Designing a nanobody against a YCII-related domain-containing protein

The target is a YCII-related domain-containing protein from the Bacteroidota/Chlorobiota group.

Target sequence: MKHFVVEIIYKASIEKISELRPVHREFLKKGYEKGLLLVSGPQTPQIGGIVIARAESMEEIAEYFSGDPYSTANAAHYQFIEFTPVSRQEFMNGWINDK

Starting nanobody, numbered sequentially along the chain: QVQLQESGGGLVQAGGSLRLSCAASGSFLSILFNGWYRQAPGKQRELLASIPNMFKARYADSVKDRFTISRDNAKNTVYLQINSLKPEDTAVYYCNSLISPENGRPFLYWGQGTQVTVSS

Structure prediction before any mutation:
């Protein structure tokens, strides 16, 4: 199991992003239900979003985000950062899968 | 600086075939993933097929017996062979790729689309 930060960077106007946000949030619900996503939210300042995710590969999480309404409407682009969680709160052990 | 360009669309009679191409150009280190999608007017974009760099291709159930994705790493090109075409296959076909640049983080890129029109 690998761990990622997904940075969503808006390419469209804030009006277009606001229009798409409800369907984007419905899309994220599916990712939470599948156990791919831990936490997500808009950046401050609101130039995009951050998602903390896990998957078997970067290809898997990128395929998932290919279906995001922000992606299919060409309203945002996506950067993928893999990291190794070596320090964590104890309640995160089930998410991290230490071994 | 990275661009994806689809080609190979057009008008075809029902029962016919087309081979779509998606060529990646520009400066980058590697292609990690390729996907083919389509979007009909008034409908959501749907995944048809995907191929990770080192793994087996995957297909949507609706097309798995008619469509074949393949990849030519030397040409940085992914193909979608679409056979036994039906009028309901009429759509704009898009490719995407997860591409790792020489400097920076992998990004998800989309092509501009190629129209496929299937006449009855």
């Amino acid at each position: 199991m690998k761990h990622f930060v997904v940075e969503i960077i808006y390419k469209a106007s804030i009006e277009k992003i606001s229009e798409l946000r409800p369907v984007h949030r419905e899309f994220l619900k599916k990712g939470y239900e599948k156990g791919l996503l831990l936490v997500s939210g808009p950046q401050t300042p609101q130039i995009g979003g951050i998602v903390i995710a896990r998957a078997e590969s970067m290809e898997e999480i990128a395929e998932y985000f290919s279906g995001d309404p922000y992606s299919t409407a060409n309203a945002a682009h996506y950067q993928f950062i893999e990291f190794t969680p070596v320090s964590r709160q104890e309640f995160m052990n089930g998410w991290i899968n230490d071994k | 600086q990275v661009q994806l360009q689809e080609s190979g669309g057009g008008l075809v009679q029902a029962g016919g075939s087309l081979r779509l191409s998606c060529a990646a150009s520009g400066s980058f280190l590697s292609i990690l993933f390729n996907g083919w999608y389509r979007q009909a007017p008034g409908k959501q974009r749907e995944l048809l097929a995907s191929i990770p760099n080192m793994f087996k291709a995957r297909y949507a159930d609706s097309v798995k017996d008619r469509f074949t994705i393949s990849r030519d790493n030397a040409k940085n090109t992914v193909y979608l062979q679409i056979n036994s075409l039906k009028p309901e296959d009429t759509a704009v076909y898009y490719c995407n790729s997860l591409i790792s640049p020489e400097n920076g983080r992998p990004f998800l890129y989309w092509g501009q689309g190629t129209q496929v029109t299937v006449s009855s």

Every structure and effect on binding described here is a computed estimate, and nothing has been measured.

Design 1. R58S+F107I scores about level with the starting nanobody, which remains the current lead. In CDR2, serine gives up the salt bridge that R58 makes with target E63. In CDR3, F107 lies against the target's strand residues H77, Y78 and Q79, whereas isoleucine only grazes the last two. Neither the bridge nor the aromatic ring seems essential here.

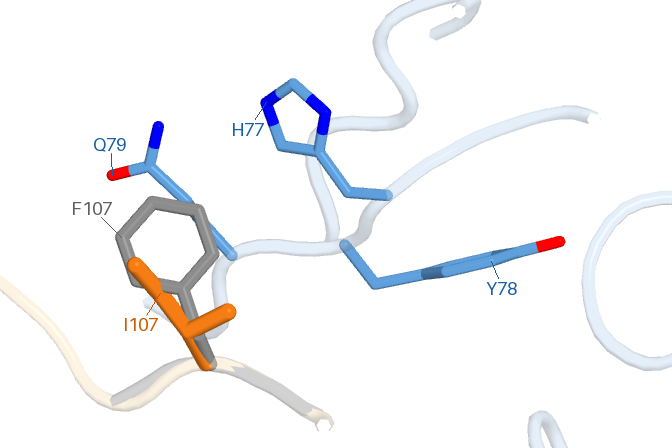
F107I beside target H77, Y78 and Q79, with the old side chain in gray, the new one in orange and the target's residues in blue. Dashes in these pictures mark polar contacts in a single prediction; some don't hold up in repeat predictions, and the text doesn't count them.

Design 2. L32H, in CDR1, leaves predicted binding essentially unchanged. Leucine rests against E59 on a target helix, while histidine hardly reaches it, and binder F107 also slips away from target H77. These contacts appear to count for little, and the lead keeps its leucine.

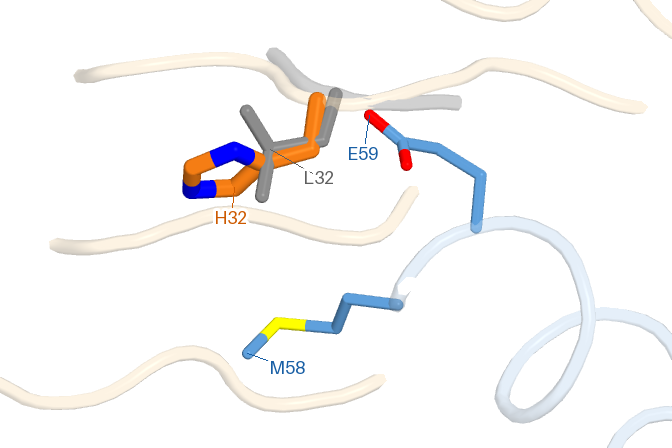
L32H with target M58 and E59.

Design 3. L98A+F107N, both in CDR3, is predicted to bind worse than the lead. L98 spans the target's helix and strand, touching M58, A62 and F80, but alanine only brushes A62. Asparagine at 107 stays against target Y78 and hydrogen-bonds to its backbone, but loses H77 and Q79. Removing a hydrophobic filling is a plausible cost, though the two mutations cannot be separated.

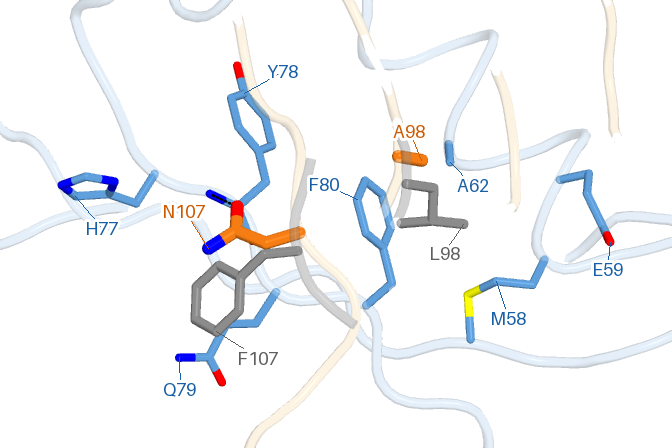
F107N and L98A with target M58, E59, A62, H77, Y78, Q79 and F80.

Design 4. L29V makes no appreciable difference to predicted binding. Neither leucine nor the shorter valine has a lasting contact with the target from this CDR1 position, which probably explains the indifference. The starting nanobody is still the lead.

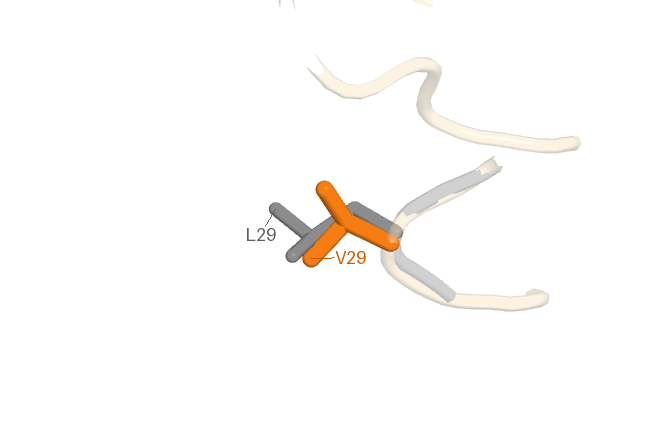
L29V, with no target residue near enough to be drawn.

Design 5. With N96Y+R105K, both in CDR3, predicted binding is far weaker. In the lead, N96 hydrogen-bonds to target S66, and R105 lies along target Q79 and I81. The variant cannot be placed reliably on the target, so its contacts are unknown. Swapping a small amide for a bulky ring is the more drastic change, but lysine could contribute too.

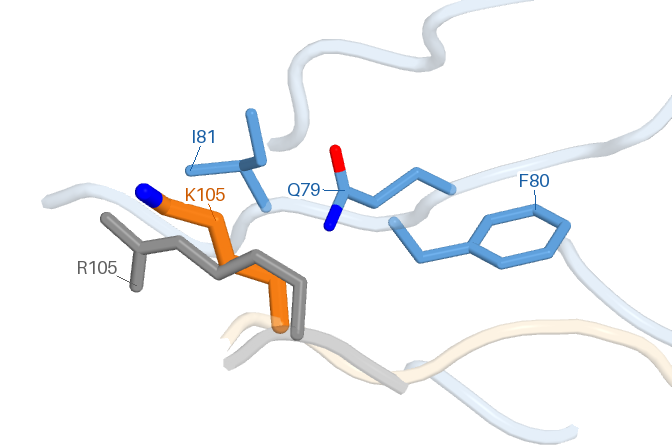
R105K with target Q79, F80 and I81.

Design 6. F33V+L108E is predicted to destabilize the complex severely. In the lead, F33 of CDR1 covers target E59 and E63, while L108 of CDR3 touches target S66 and pairs its backbone with Y78. Again no trustworthy arrangement emerges. Valine offers less surface, and glutamate may put a charge where it is poorly solvated, so either could be responsible.

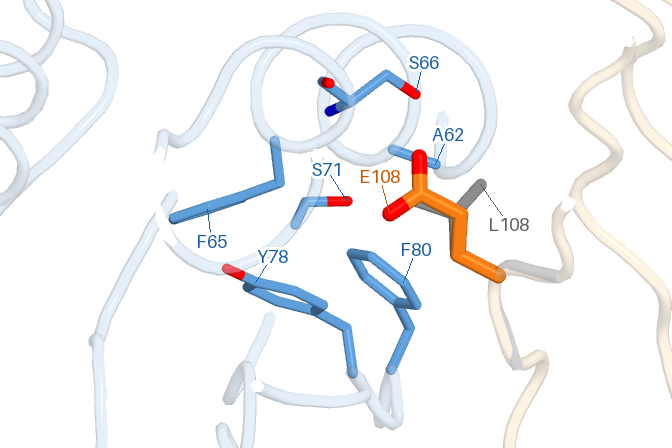
L108E, with the variant laid onto the earlier design's pose, among target A62, F65, S66, S71, Y78 and F80.

Design 7. F33R is predicted to strengthen binding and becomes the current lead. Like phenylalanine, arginine lies against target E59 and E63, but it adds a salt bridge to E63. Its long chain apparently preserves the packing while its positive tip complements this acidic face of the helix. The gain comes despite a lost hydrogen bond between framework Y37 and target S66.

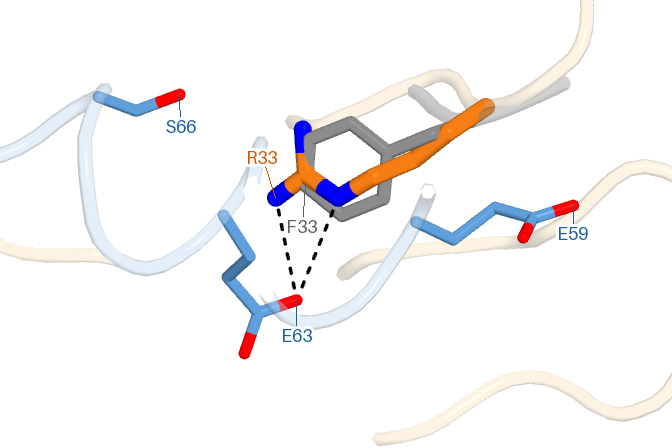
F33R with target E59, E63 and S66.

Design 8. N96L+F107L scores far below the new lead. Leucine at 96 cannot make asparagine's side-chain hydrogen bond to target S66, and leucine at 107 replaces the ring resting on target H77 and Q79. The modelled complex is too uncertain to show new contacts. Since the similar isoleucine was tolerated at 107 in design 1, suspicion falls on position 96, without proof.

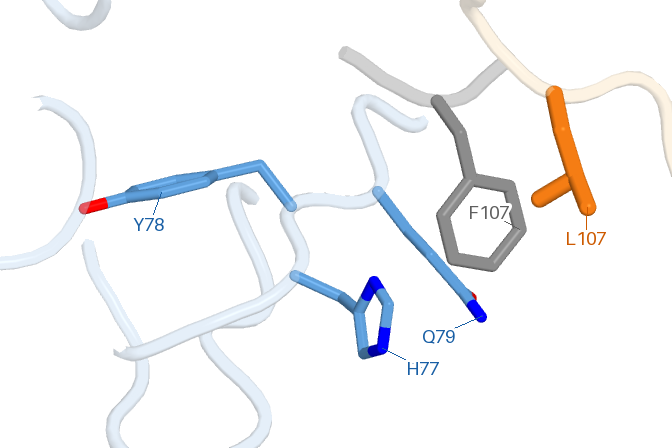
F107L with target H77, Y78 and Q79.

Design 9. R33I is predicted to weaken binding. Isoleucine still touches target E59 but loses E63, salt bridge included. Binder Y37 regains its hydrogen bond to target S66, which evidently does not compensate. This supports the idea that position 33 benefits from reach and positive charge, and R33 stays.

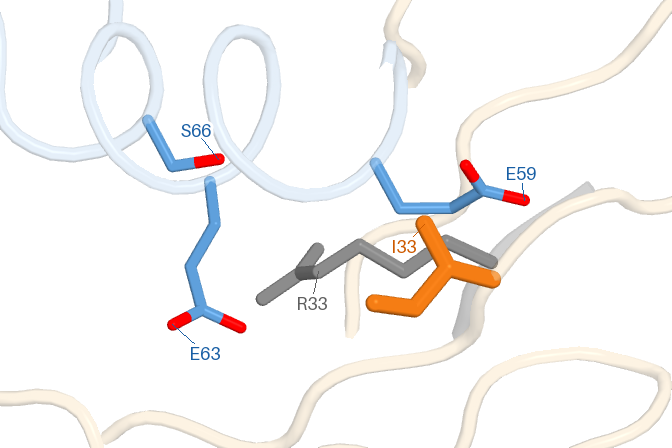
R33I with target E59, E63 and S66.

Design 10. S50N, in CDR2, scores below the lead. Serine hydrogen-bonds to target E63, and so does asparagine, so the contacts do not explain the decline. The larger amide may fit less comfortably beside the other side chains gathered around that glutamate. Serine is retained.

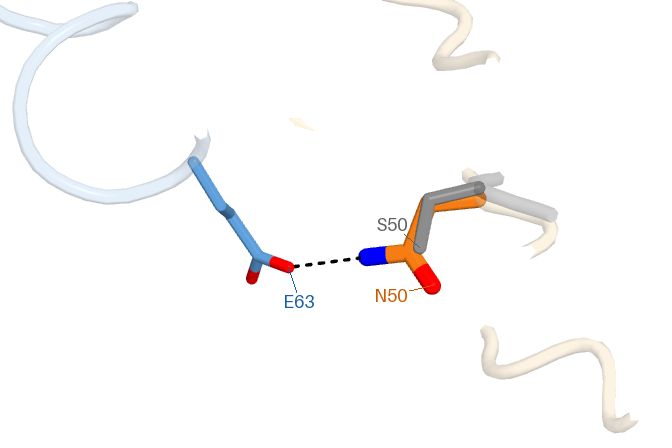
S50N with target E63.

Design 11. F107D is predicted to stabilize the complex and takes over as the lead. Where phenylalanine simply leans on target H77 and Q79, aspartate sits against H77 and Y78, with hydrogen bonds to H77 and the Y78 backbone. Neighboring binder L108 gains contact with target A62 and F65 but loses its backbone bond to Y78, and the hydrogen bond to target S66 passes from binder N96 to Y37. This polar stretch of strand seems to prefer a short hydrogen-bonding partner to a ring.

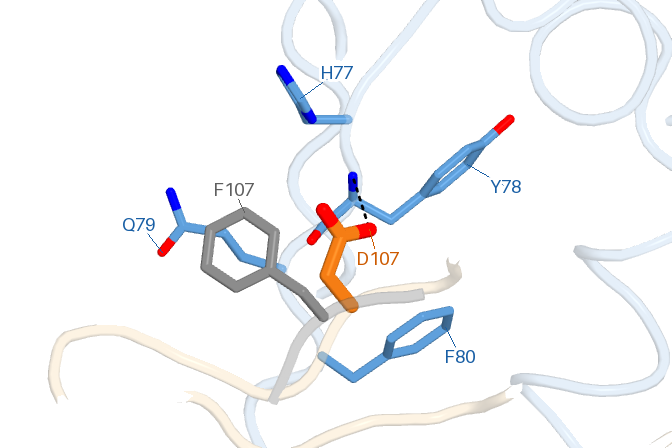
F107D with target H77, Y78, Q79 and F80.

Design 12. For K56S+P106A, predicted binding is stronger, and both mutations enter the lead. Position 56, in CDR2, has no persistent target contact before or after. In CDR3, alanine loses proline's contact with target M58 but keeps the backbone hydrogen bond to F80. Nearby, binder G104 gains a backbone bond to target E82. The bond from binder N96 to target S66 returns, while those from Y37 to S66 and from S50 to target E63 disappear. Removing proline's ring may let the loop pair further along the strand, although neither mutation is tested alone.

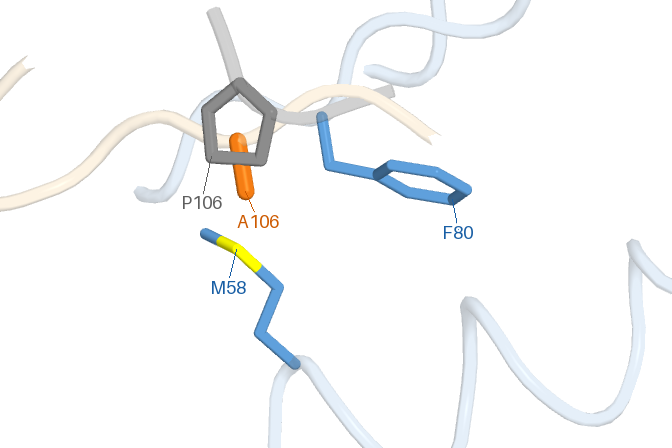
P106A with target M58 and F80.

Design 13. R33K+D107I is predicted to bind much worse. Lysine keeps arginine's contacts with target E59 and E63, including the salt bridge, and adds a hydrogen bond to the E59 backbone. In the lead, D107 now hydrogen-bonds to target H77 and Q79, whereas isoleucine merely touches Q79. Binder Y109 also loses H77. The missing polar contacts are the likelier cause, though lysine may share the blame. Isoleucine could match phenylalanine in design 1 yet still fall short of aspartate.

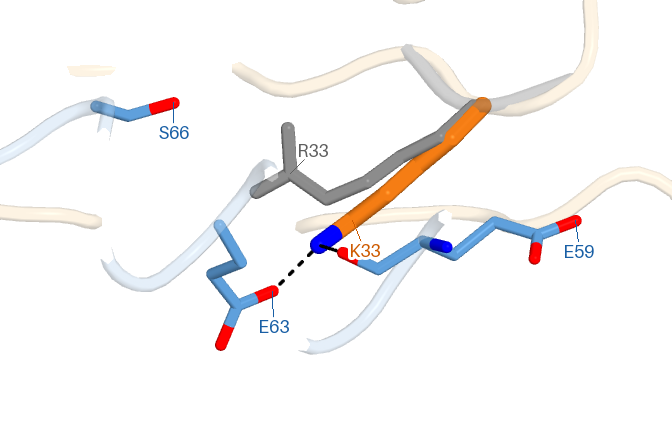
R33K with target E59, E63 and S66.

Design 14. A106G scores on a par with the lead, which keeps alanine. The backbone hydrogen bond to target F80 survives without the methyl group. Binder L108 gains side-chain contact with target Y78, while D107 rests less closely on target Q79. Position 106 appears to work mainly through its main chain.

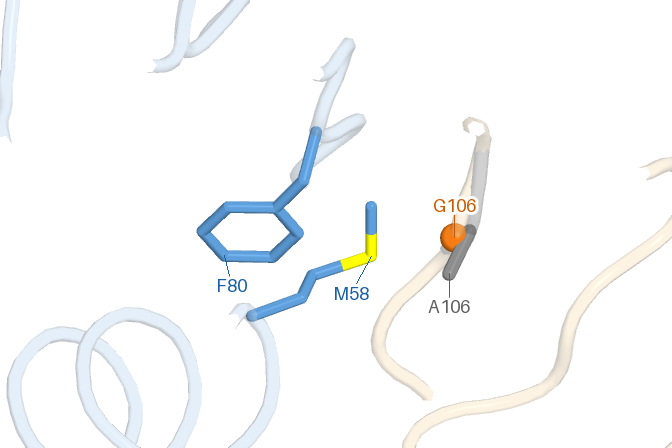
A106G with target M58 and F80.

Design 15. A57T+A106G is predicted to bind about as well as the lead and is not carried forward. Position 57, in CDR2, stays clear of the target with either side chain. Glycine again holds the backbone bond to target F80, with the same shifts as before and an added hydrogen bond from the binder's L108 backbone to target H77. Comparison with design 14 suggests that threonine adds nothing.

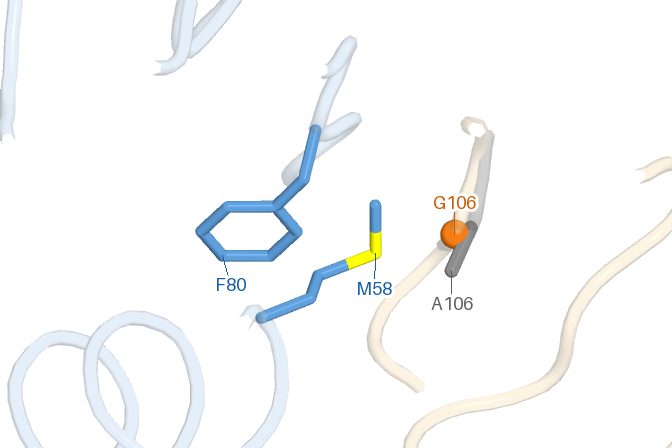
A106G, here in the double mutant, with target M58 and F80.

Design 16. N96Y+L108I is predicted to weaken binding sharply. Tyrosine touches target S66 but lacks asparagine's hydrogen bond. Isoleucine keeps leucine's S66 contact and backbone bond to target Y78, and also nestles against Y78 and F80. Meanwhile, binder R33 no longer lies snugly against target E59 and E63. The tyrosine may be disturbing the fit along the helix, although isoleucine's part is unresolved. More contacts at one position do not guarantee a better prediction.

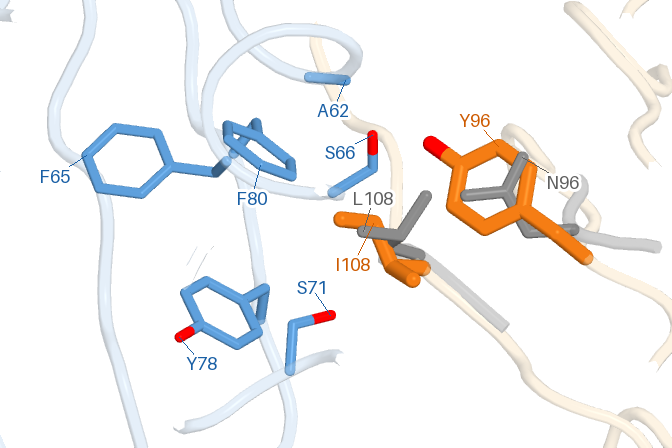
L108I and N96Y with target A62, F65, S66, S71, Y78 and F80.

Design 17. E102S has no clear effect on predicted binding. Although it belongs to CDR3, this position makes no stable contact with the target as glutamate or serine. Removing its charge seems immaterial, and the lead is unchanged.

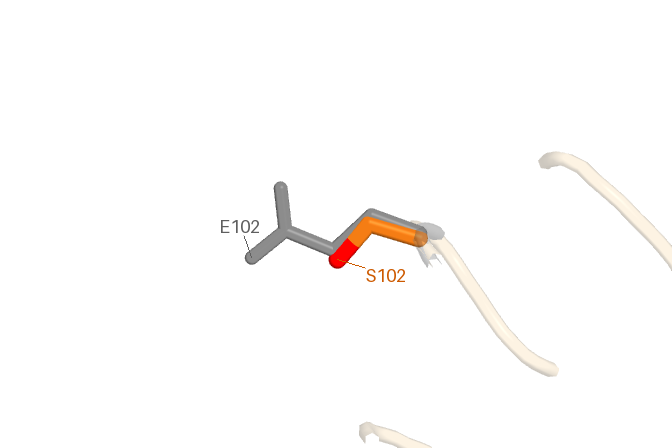
E102S, with no target residue within drawing range.

The best overall is design 12, which carries F33R+K56S+P106A+F107D. It scores far above the starting nanobody, and its interface is predicted with confidence.

Final sequence: QVQLQESGGGLVQAGGSLRLSCAASGSFLSILRNGWYRQAPGKQRELLASIPNMFSARYADSVKDRFTISRDNAKNTVYLQINSLKPEDTAVYYCNSLISPENGRADLYWGQGTQVTVSS

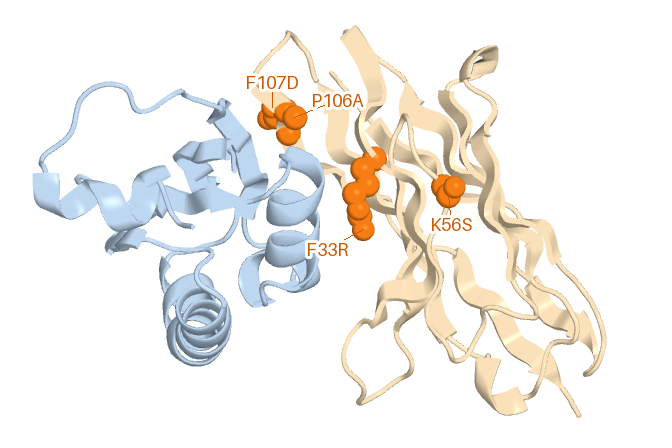
The whole final complex, with the target in pale blue, the binder in pale orange and the side chains that differ from the start as orange spheres.

So what does this target want? On its acidic helix, the predictions favor a long, positively charged side chain at binder position 33. Arginine reaches target E63 and outscores both phenylalanine and isoleucine. Binder R58 also bridges to E63 but looked dispensable in the starting design, and at position 50 serine is preferred to asparagine.

Along the target's strand, the predictions favor backbone pairing, with binder G104, A106 and L108 meeting target E82, F80 and Y78. Alanine and glycine serve equally at 106. At 107, the favored side chain is aspartate, which hydrogen-bonds to target H77 and Q79, and hydrophobic residues there appear to forgo that benefit.

Between helix and strand, the predictions favor keeping binder L98 against target M58, A62 and F80, and binder N96 and L108 at target S66. Every design that replaces N96 with tyrosine or leucine, or L108 with glutamate or isoleucine, scores far lower, and the one that trims L98 also declines. Such changes are best avoided, with the caveat that each came with a second mutation. Framework R45 and W110 hydrogen-bond to target T72 and S71 but were never varied, and the substitutions tried away from the interface, at binder positions 29, 57 and 102, bring no predicted gain.